Q: The target is a HEPN domain-containing protein from Bacteroidales.

Target sequence: MFKLKDNTLDLFQEGAKYLATLSKTLERKSRFDNDLLYSIAAMCCEKLFVALLSHYDEIAEHHMPVALYKQAAEVESDLTPEMQDTCRLINRFESICSLDGFGYKTPNDDELRRIILGLQDIHALVKSRVMDNG

Starting nanobody, numbered sequentially along its chain: QVQLQESGGGSVQAGGSLRLSCVASGSTSNLFVMDWYRQAPGKQRELVAGILSSGIAAYGDFVKGRFTISRDNAKNTVYLQMDSLKPEDTAVYYCAAEVLTPGFTLEEYWGHGTQVTVSS

A model of the two together, with the target as the first chain:
């Protein structure tokens, strides 16, 4: 598959849609369970970082949150350690089937809340680059 | 402004099937989540199914694999295929949609509902 051009605003708006859905769960019960909320959070994180990289004329070389953060940090000086911690927390629940007999890991409500709040901070930074003159 | 129009409701015998449709019109460029809810007399409105523009779907616990939500983004239409219908599925079924505002919040829009009646 080949992409002719990135569309930075479209990527950012996709991430913003995911974030708005996630942010509602801070105030009321979600229609999505924690597994689906995690999937939405991972997509949100990816879209926001890909949009940020696109703003700097960079093509995302990874899709894992910590790796996206590291690539973006080479061109974006305002990324914070707290944003990196958010990426690490999302990474904890990526991938692997746990074969220890206890099934797959799913973030609990507190972990999801921390992820969502961190994504709000990432969104604000990316918005300032893509839409504002922050 | 988004308008939602449901169709496909009606009466059916237990064990039968119905397919509901909901067409969104108006300012649909940021249409993101589309849902089906239902409300039986004397009961609270409850989620039947919801679907993101990406195709990710969630279902209410009572569905137990009997209903399938799907979506045609090009037509701004969401569908609910209801199989193995039971009398307890009798309700008004409402389409709902969420649209991202310029302020990055979600606005909710609701259809007028379509009656589904399942007789024994």
């Amino acid at each position: 598959m080949f992409k002719l051009k990135d569309n930075t605003l479209d990527l950012f708006q996709e991430g913003a849609k995911y974030l708005a859905t996630l942010s509602k769960t801070l105030e009321r019960k979600s229609r999505f369970d924690n597994d689906l909320l995690y999937s939405i959070a991972a997509m949100c994180c990816e879209k926001l970082f890909v949009a940020l990289l696109s703003h700097y004329d960079e093509i995302a070389e990874h899709h894992m949150p910590v790796a996206l953060y590291k690539q973006a940090a080479e061109v974006e000086s305002d990324l914070t350690p707290e944003m990196q911690d958010t990426c690490r927390l999302i990474n904890r629940f990526e991938s692997i089937c746990s074969l220890d007999g206890f099934g797959y890991k799913t973030p609990n409500d507190d972990e999801l809340r921390r992820i969502i709040l961190g994504l709000q901070d990432i969104h604000a930074l990316v918005k300032s680059r893509v839409m504002d003159n922050g | 402004q988004v308008q939602l129009q449901e169709s496909g409701g009606g009466s059916v015998q237990a064990g039968g099937s119905l397919r509901l449709s909901c067409v969104a019109s108006g300012s649909t460029s940021n249409l993101f989540v589309m849902d089906w809810y239902r409300q039986a007399p004397g009961k609270q409105r409850e989620l039947v199914a919801g679907i993101l523009s990406s195709g990710i779907a969630a279902y209410g616990d009572f569905v137990k694999g009997r209903f399938t939500i799907s979506r045609d983004n090009a037509k701004n239409t969401v569908y609910l295929q209801m199989d193995s219908l039971k009398p307890e599925d009798t309700a008004v079924y409402y389409c709902a949609a969420e649209v991202l505002t310029p302020g990055f919040t979600l606005e909710e829009y609701w259809g007028h509902g379509t009656q589904v009646t399942v007789s024994s």

A: All structures and binding changes here are computed predictions, not experimental observations.

Q: Do Asn30→Val, Ser54→Asp and Phe104→Thr together give better predicted affinity than the starting nanobody, our initial reference?

A: No, far poorer predicted affinity. In the reference, binder Phe104 in CDR3 nestles against target Phe12, Ala16, His123, Lys127 and Met131. Binder Asn30 rests on target Lys17, and binder Ser54 grazes target Tyr18. Losing the large ring is a plausible cause, but this design has no reliable pose and the swaps cannot be separated.

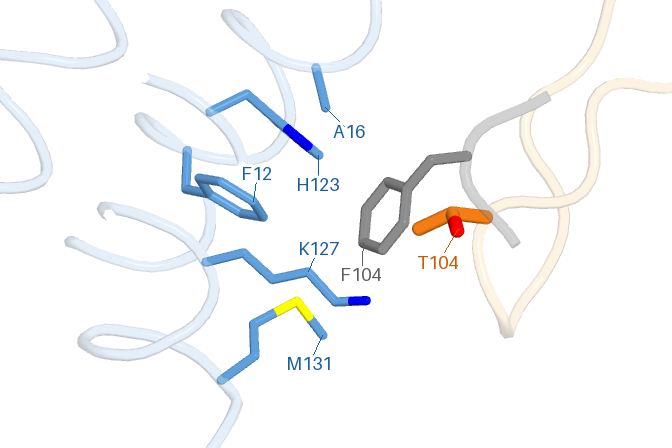
Phe104→Thr laid onto the reference pose, with the old side chain gray, the new one orange, and target Phe12, Ala16, His123, Lys127 and Met131 blue. Throughout, dashed lines are the polar contacts of just the one model drawn; the text counts only contacts that most of the models share.

Q: Briefly, what is the predicted binding consequence of Val33→Lys in CDR1?

A: A steep decline. The valine lightly brushes target Thr21 and Arg31. Where the lysine would settle is uncertain, but a long, positive side chain probably fits badly beside that arginine.

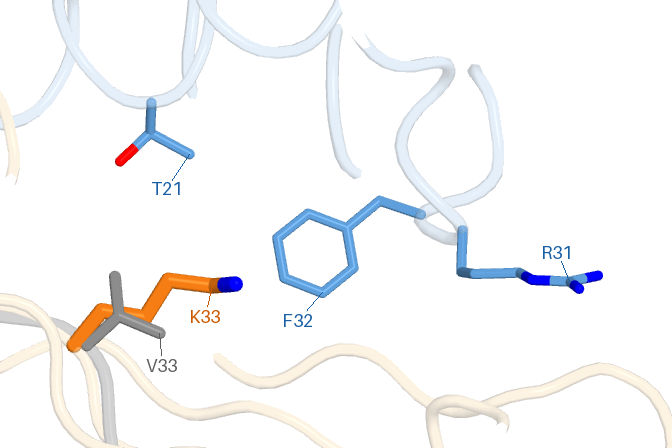
Val33→Lys near target Thr21, Arg31 and Phe32.

Q: If Leu106→Tyr goes into CDR3, is the modelled complex more or less stable?

A: Much less stable. The leucine lies against target Ala20 and Lys24, and with tyrosine no convincing pose emerges. That patch of helix may lack room for a broad ring with a polar tip.

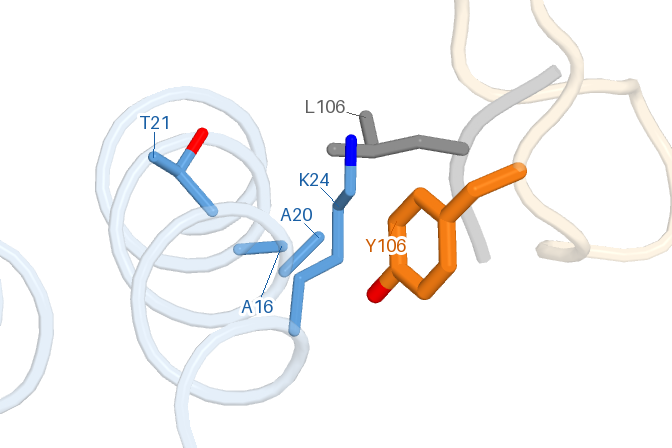
Leu106→Tyr laid onto the reference pose, beside target Ala16, Ala20, Thr21 and Lys24.

Q: Is the design with Ser54→Lys, Ala57→Arg and Glu108→Met expected to bind more strongly?

A: No, it is predicted to be weaker, and its placement is unclear. Methionine cannot keep binder Glu108's salt bridges to target Lys24 and Arg28. The CDR2 swaps add positive charge where binder Ser54 and Ala57 skim target Tyr18 and Leu36, respectively. Any of these could contribute.

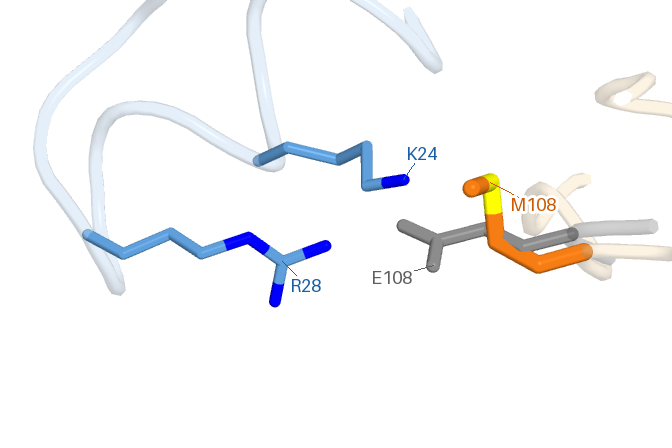
Glu108→Met beside target Lys24 and Arg28.

Q: Does Ser54→Lys alone give better computed affinity than the reference?

A: No, poorer computed affinity. The serine's faint contact with target Tyr18 gives way to an unresolved interface, perhaps because this spot tolerates charge poorly. Since lysine hurts by itself, the previous decline need not come from losing binder Glu108.

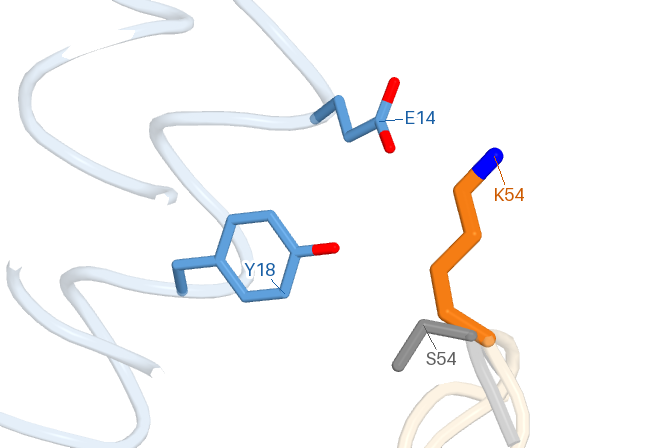
Ser54→Lys near target Glu14 and Tyr18.

Q: How would you sum up the predicted effect of Ser54→Val on binding?

A: Improvement. Valine sits against target Tyr18 and Met43, where serine only grazes the tyrosine, suggesting that a compact hydrophobic group suits this patch. Elsewhere, binder Ser29 gains a backbone hydrogen bond to target Lys17, and binder Ile56 reaches target Leu36. Binder Asp35 loses its packing against target Arg31 but keeps the salt bridge. This design becomes the reference.

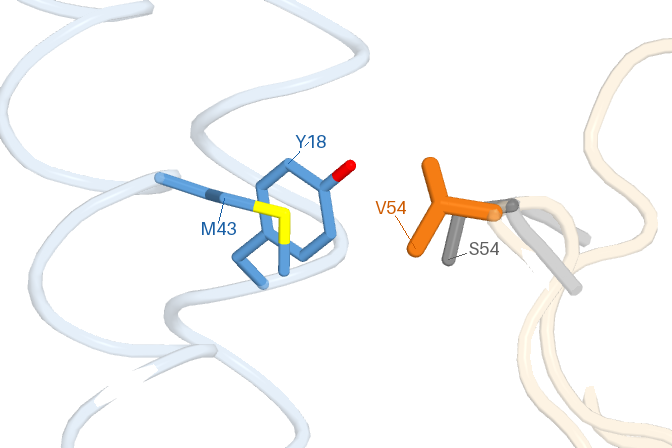
Ser54→Val with target Tyr18 and Met43.

Q: With Val33→Ile, Gly103→Asp and Phe104→Tyr added, is the modelled complex more or less stable?

A: Far less stable, with no dependable pose. Isoleucine adds bulk near target Thr21 and Arg31, while aspartate replaces a flexible CDR3 glycine that has no lasting target contact. Tyrosine brings a hydroxyl toward target Phe12 and Met131. Burying that hydroxyl or restricting the loop could be costly, but no swap is isolated.

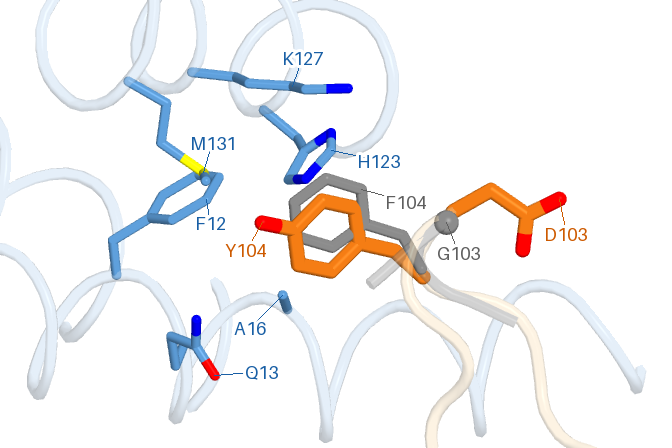
Phe104→Tyr and Gly103→Asp near target Phe12, Ala16, His123, Lys127 and Met131.

Q: Do Ser29→Tyr, Val33→Thr and Phe104→His make a stronger predicted binder?

A: No, a much weaker one, whose contacts are uncertain. Tyrosine might disturb the backbone hydrogen bond to target Lys17, threonine adds polarity near target Thr21, and histidine offers a smaller, more polar ring to the site around target Phe12. The blame could be shared.

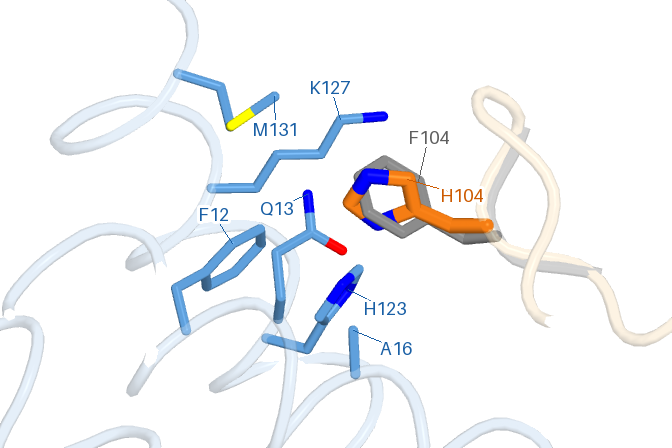
Phe104→His among target Phe12, Gln13, Ala16, His123, Lys127 and Met131.

Q: Does Leu52→Ser in CDR2 improve on the reference's predicted affinity?

A: No, predicted affinity is far poorer. The leucine presses against target Phe32 and Ile40. Serine is probably too short and polar to cover those hydrophobic side chains, and the binder finds no clear position.

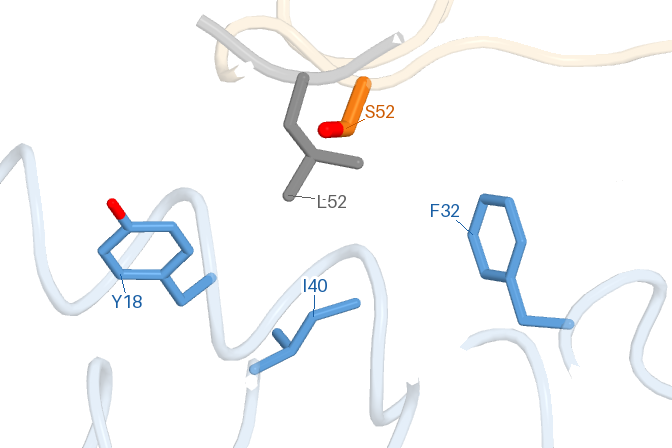
Leu52→Ser beside target Tyr18, Phe32 and Ile40.

Q: In brief, what do Asn30→Gly, Leu52→Phe and Leu100→Ser do to computed binding?

A: A large decline, leaving the pose in doubt. Binder Asn30 and Leu100 both lean on target Lys17, and the leucine also covers target Ala16. Shrinking them likely removes that packing, while phenylalanine may crowd target Phe32 and Ile40.

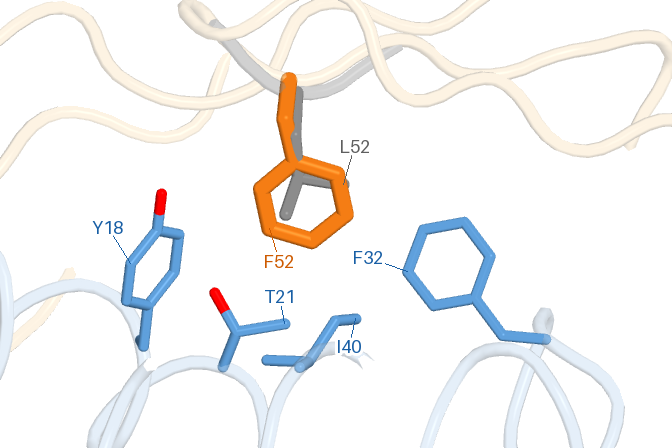
Leu52→Phe with target Tyr18, Thr21, Phe32 and Ile40.

Q: Would Asn30→Phe, Asp35→Asn and Ile56→Trp make the predicted complex more or less stable?

A: Much less stable. Asparagine lacks the charge for binder Asp35's salt bridge to target Arg31. Large rings replace binder Asn30, beside target Lys17, and binder Ile56, which fits against target Phe32, Leu36 and Met43. Lost charge and crowding are both plausible, though no trustworthy pose shows either.

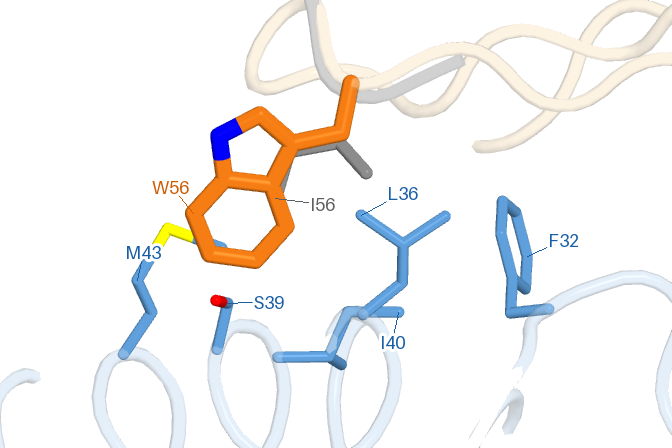
Ile56→Trp laid onto the reference pose, near target Phe32, Leu36, Ser39, Ile40 and Met43.

Q: Is the Phe104→Arg design predicted to be a stronger binder?

A: No, far weaker, and it cannot be placed reliably. Arginine trades the ring that meets target Phe12, Ala16 and Met131 for a positive charge near target Lys127. This lone swap supports the idea that the site prefers a nonpolar occupant.

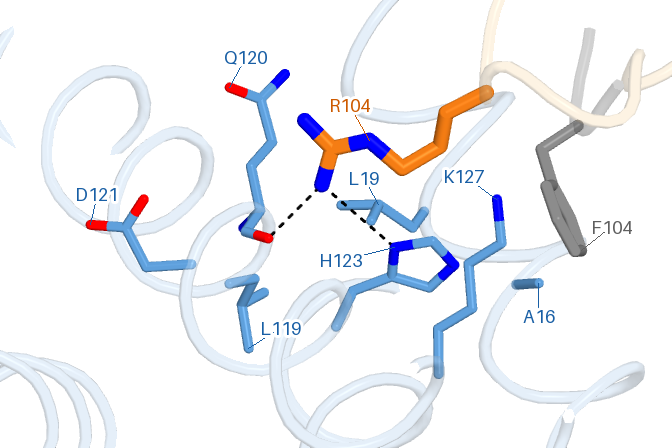
Phe104→Arg near target Ala16, Leu19, Leu119, His123 and Lys127.

Q: Does Phe32→Gln in the binder's CDR1 give better predicted affinity than the reference?

A: Yes, better predicted affinity. The phenylalanine lies against target Lys17 and Tyr18. Glutamine gives up the tyrosine contact but stays against the lysine and hydrogen-bonds to its backbone, which may outweigh the lost ring. Binder Val33 also settles onto target Arg31. This is the new reference, with binder Val54 retained.

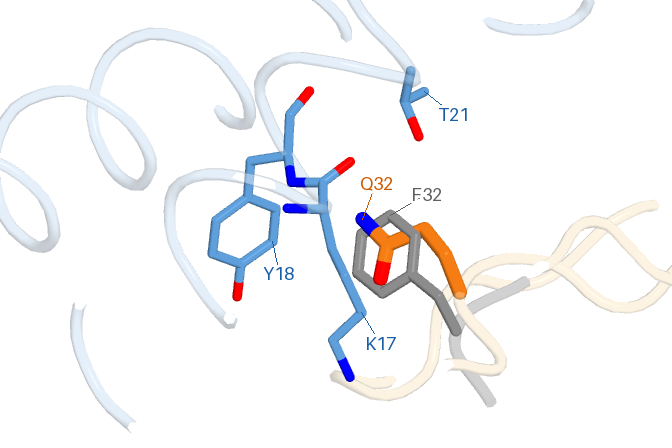
Binder Phe32→Gln beside target Lys17, Tyr18 and Thr21.

Q: What is the expected binding consequence of Val33→Ile, Ser53→Thr and Glu108→Thr?

A: Improvement. Isoleucine keeps the valine's contact with target Arg31 and extends to target Thr21. Binder position 53 has no steady target contact before or after, and position 108 loses its salt bridges to target Lys24 and Arg28. Meanwhile, binder Leu52 gains target Tyr18, and binder Leu106 gains target Thr21. Closer packing may explain the result, though no single swap can be credited. All three enter the reference.

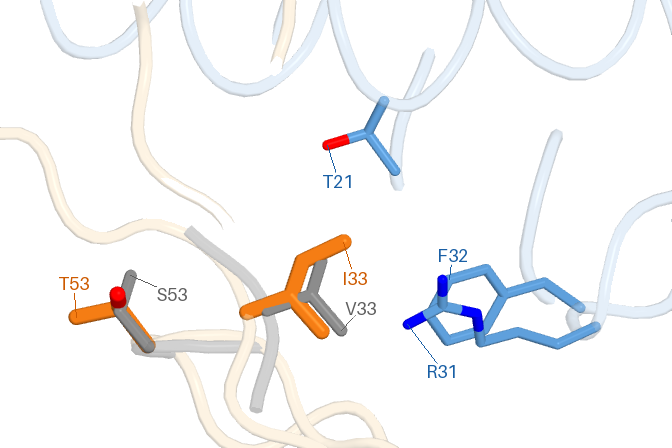
Val33→Ile and Ser53→Thr with target Thr21, Arg31 and Phe32.

Q: If Ile33→Phe goes into that binder, is the modelled complex more or less stable?

A: Far less stable, with no settled pose. Isoleucine fits against target Thr21 and Arg31, in a space probably too tight for a rigid ring.

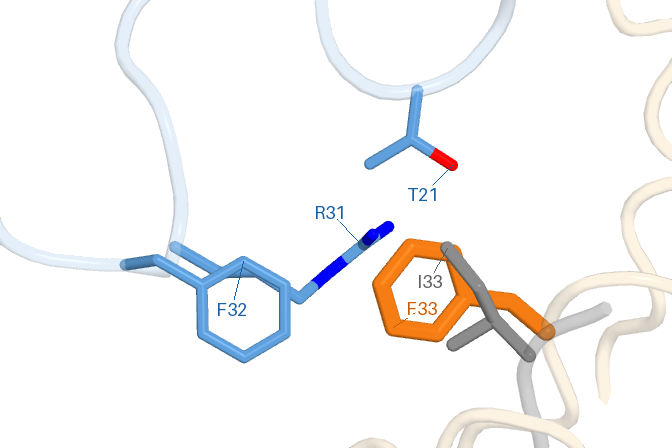
Ile33→Phe near target Thr21, Arg31 and Phe32.

Q: Does Leu52→Phe on its own make a stronger predicted binder?

A: No, a much weaker one. The leucine now touches target Tyr18, Phe32 and Ile40, while phenylalanine's contacts are unresolved. Since serine also does badly here, size and shape seem to matter alongside hydrophobicity.

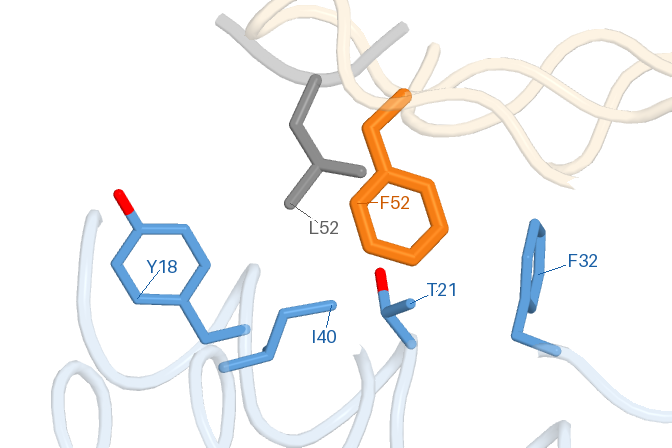
Leu52→Phe among target Tyr18, Thr21, Phe32 and Ile40.

Q: Which design is best overall?

A: The one carrying Phe32→Gln, Val33→Ile, Ser53→Thr, Ser54→Val and Glu108→Thr, predicted to bind far better than the start. Its interface is modelled with confidence, and there binder Gln32 also hydrogen-bonds to target Thr21.

Final sequence: QVQLQESGGGSVQAGGSLRLSCVASGSTSNLQIMDWYRQAPGKQRELVAGILTVGIAAYGDFVKGRFTISRDNAKNTVYLQMDSLKPEDTAVYYCAAEVLTPGFTLETYWGHGTQVTVSS

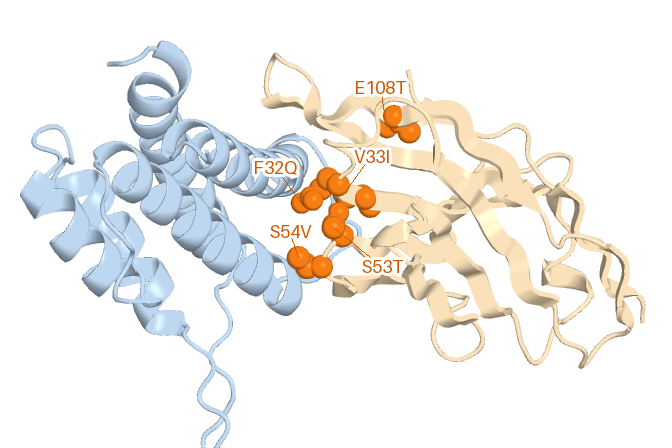
The whole final complex, with the target pale blue, the binder pale orange and side chains that differ from the start as orange spheres.

Q: What does this target want from a binder?

A: The predictions favor closely fitted hydrophobic side chains. In the binder's CDR3, that means Phe104 against target Phe12, Ala16 and Met131, with binder Leu100 and Leu106 along the helix from target Ala16 to Lys24. In CDR2, binder Leu52, Val54 and Ile56 cover target Tyr18, Phe32, Leu36, Ile40 and Met43.

In CDR1, they favor hydrogen-bonding Gln32 and a modest aliphatic residue such as Ile33. Binder Asp35 and Glu98 keep salt bridges to target Arg31, the glutamate also to target Lys24, though neither is tested alone. Binder Glu108 appears dispensable.

On the binder, the predictions disfavor lysine at 33 or 54, arginine at 104, serine at 52, and aromatic rings in place of the aliphatic side chains at 33, 52 and 106.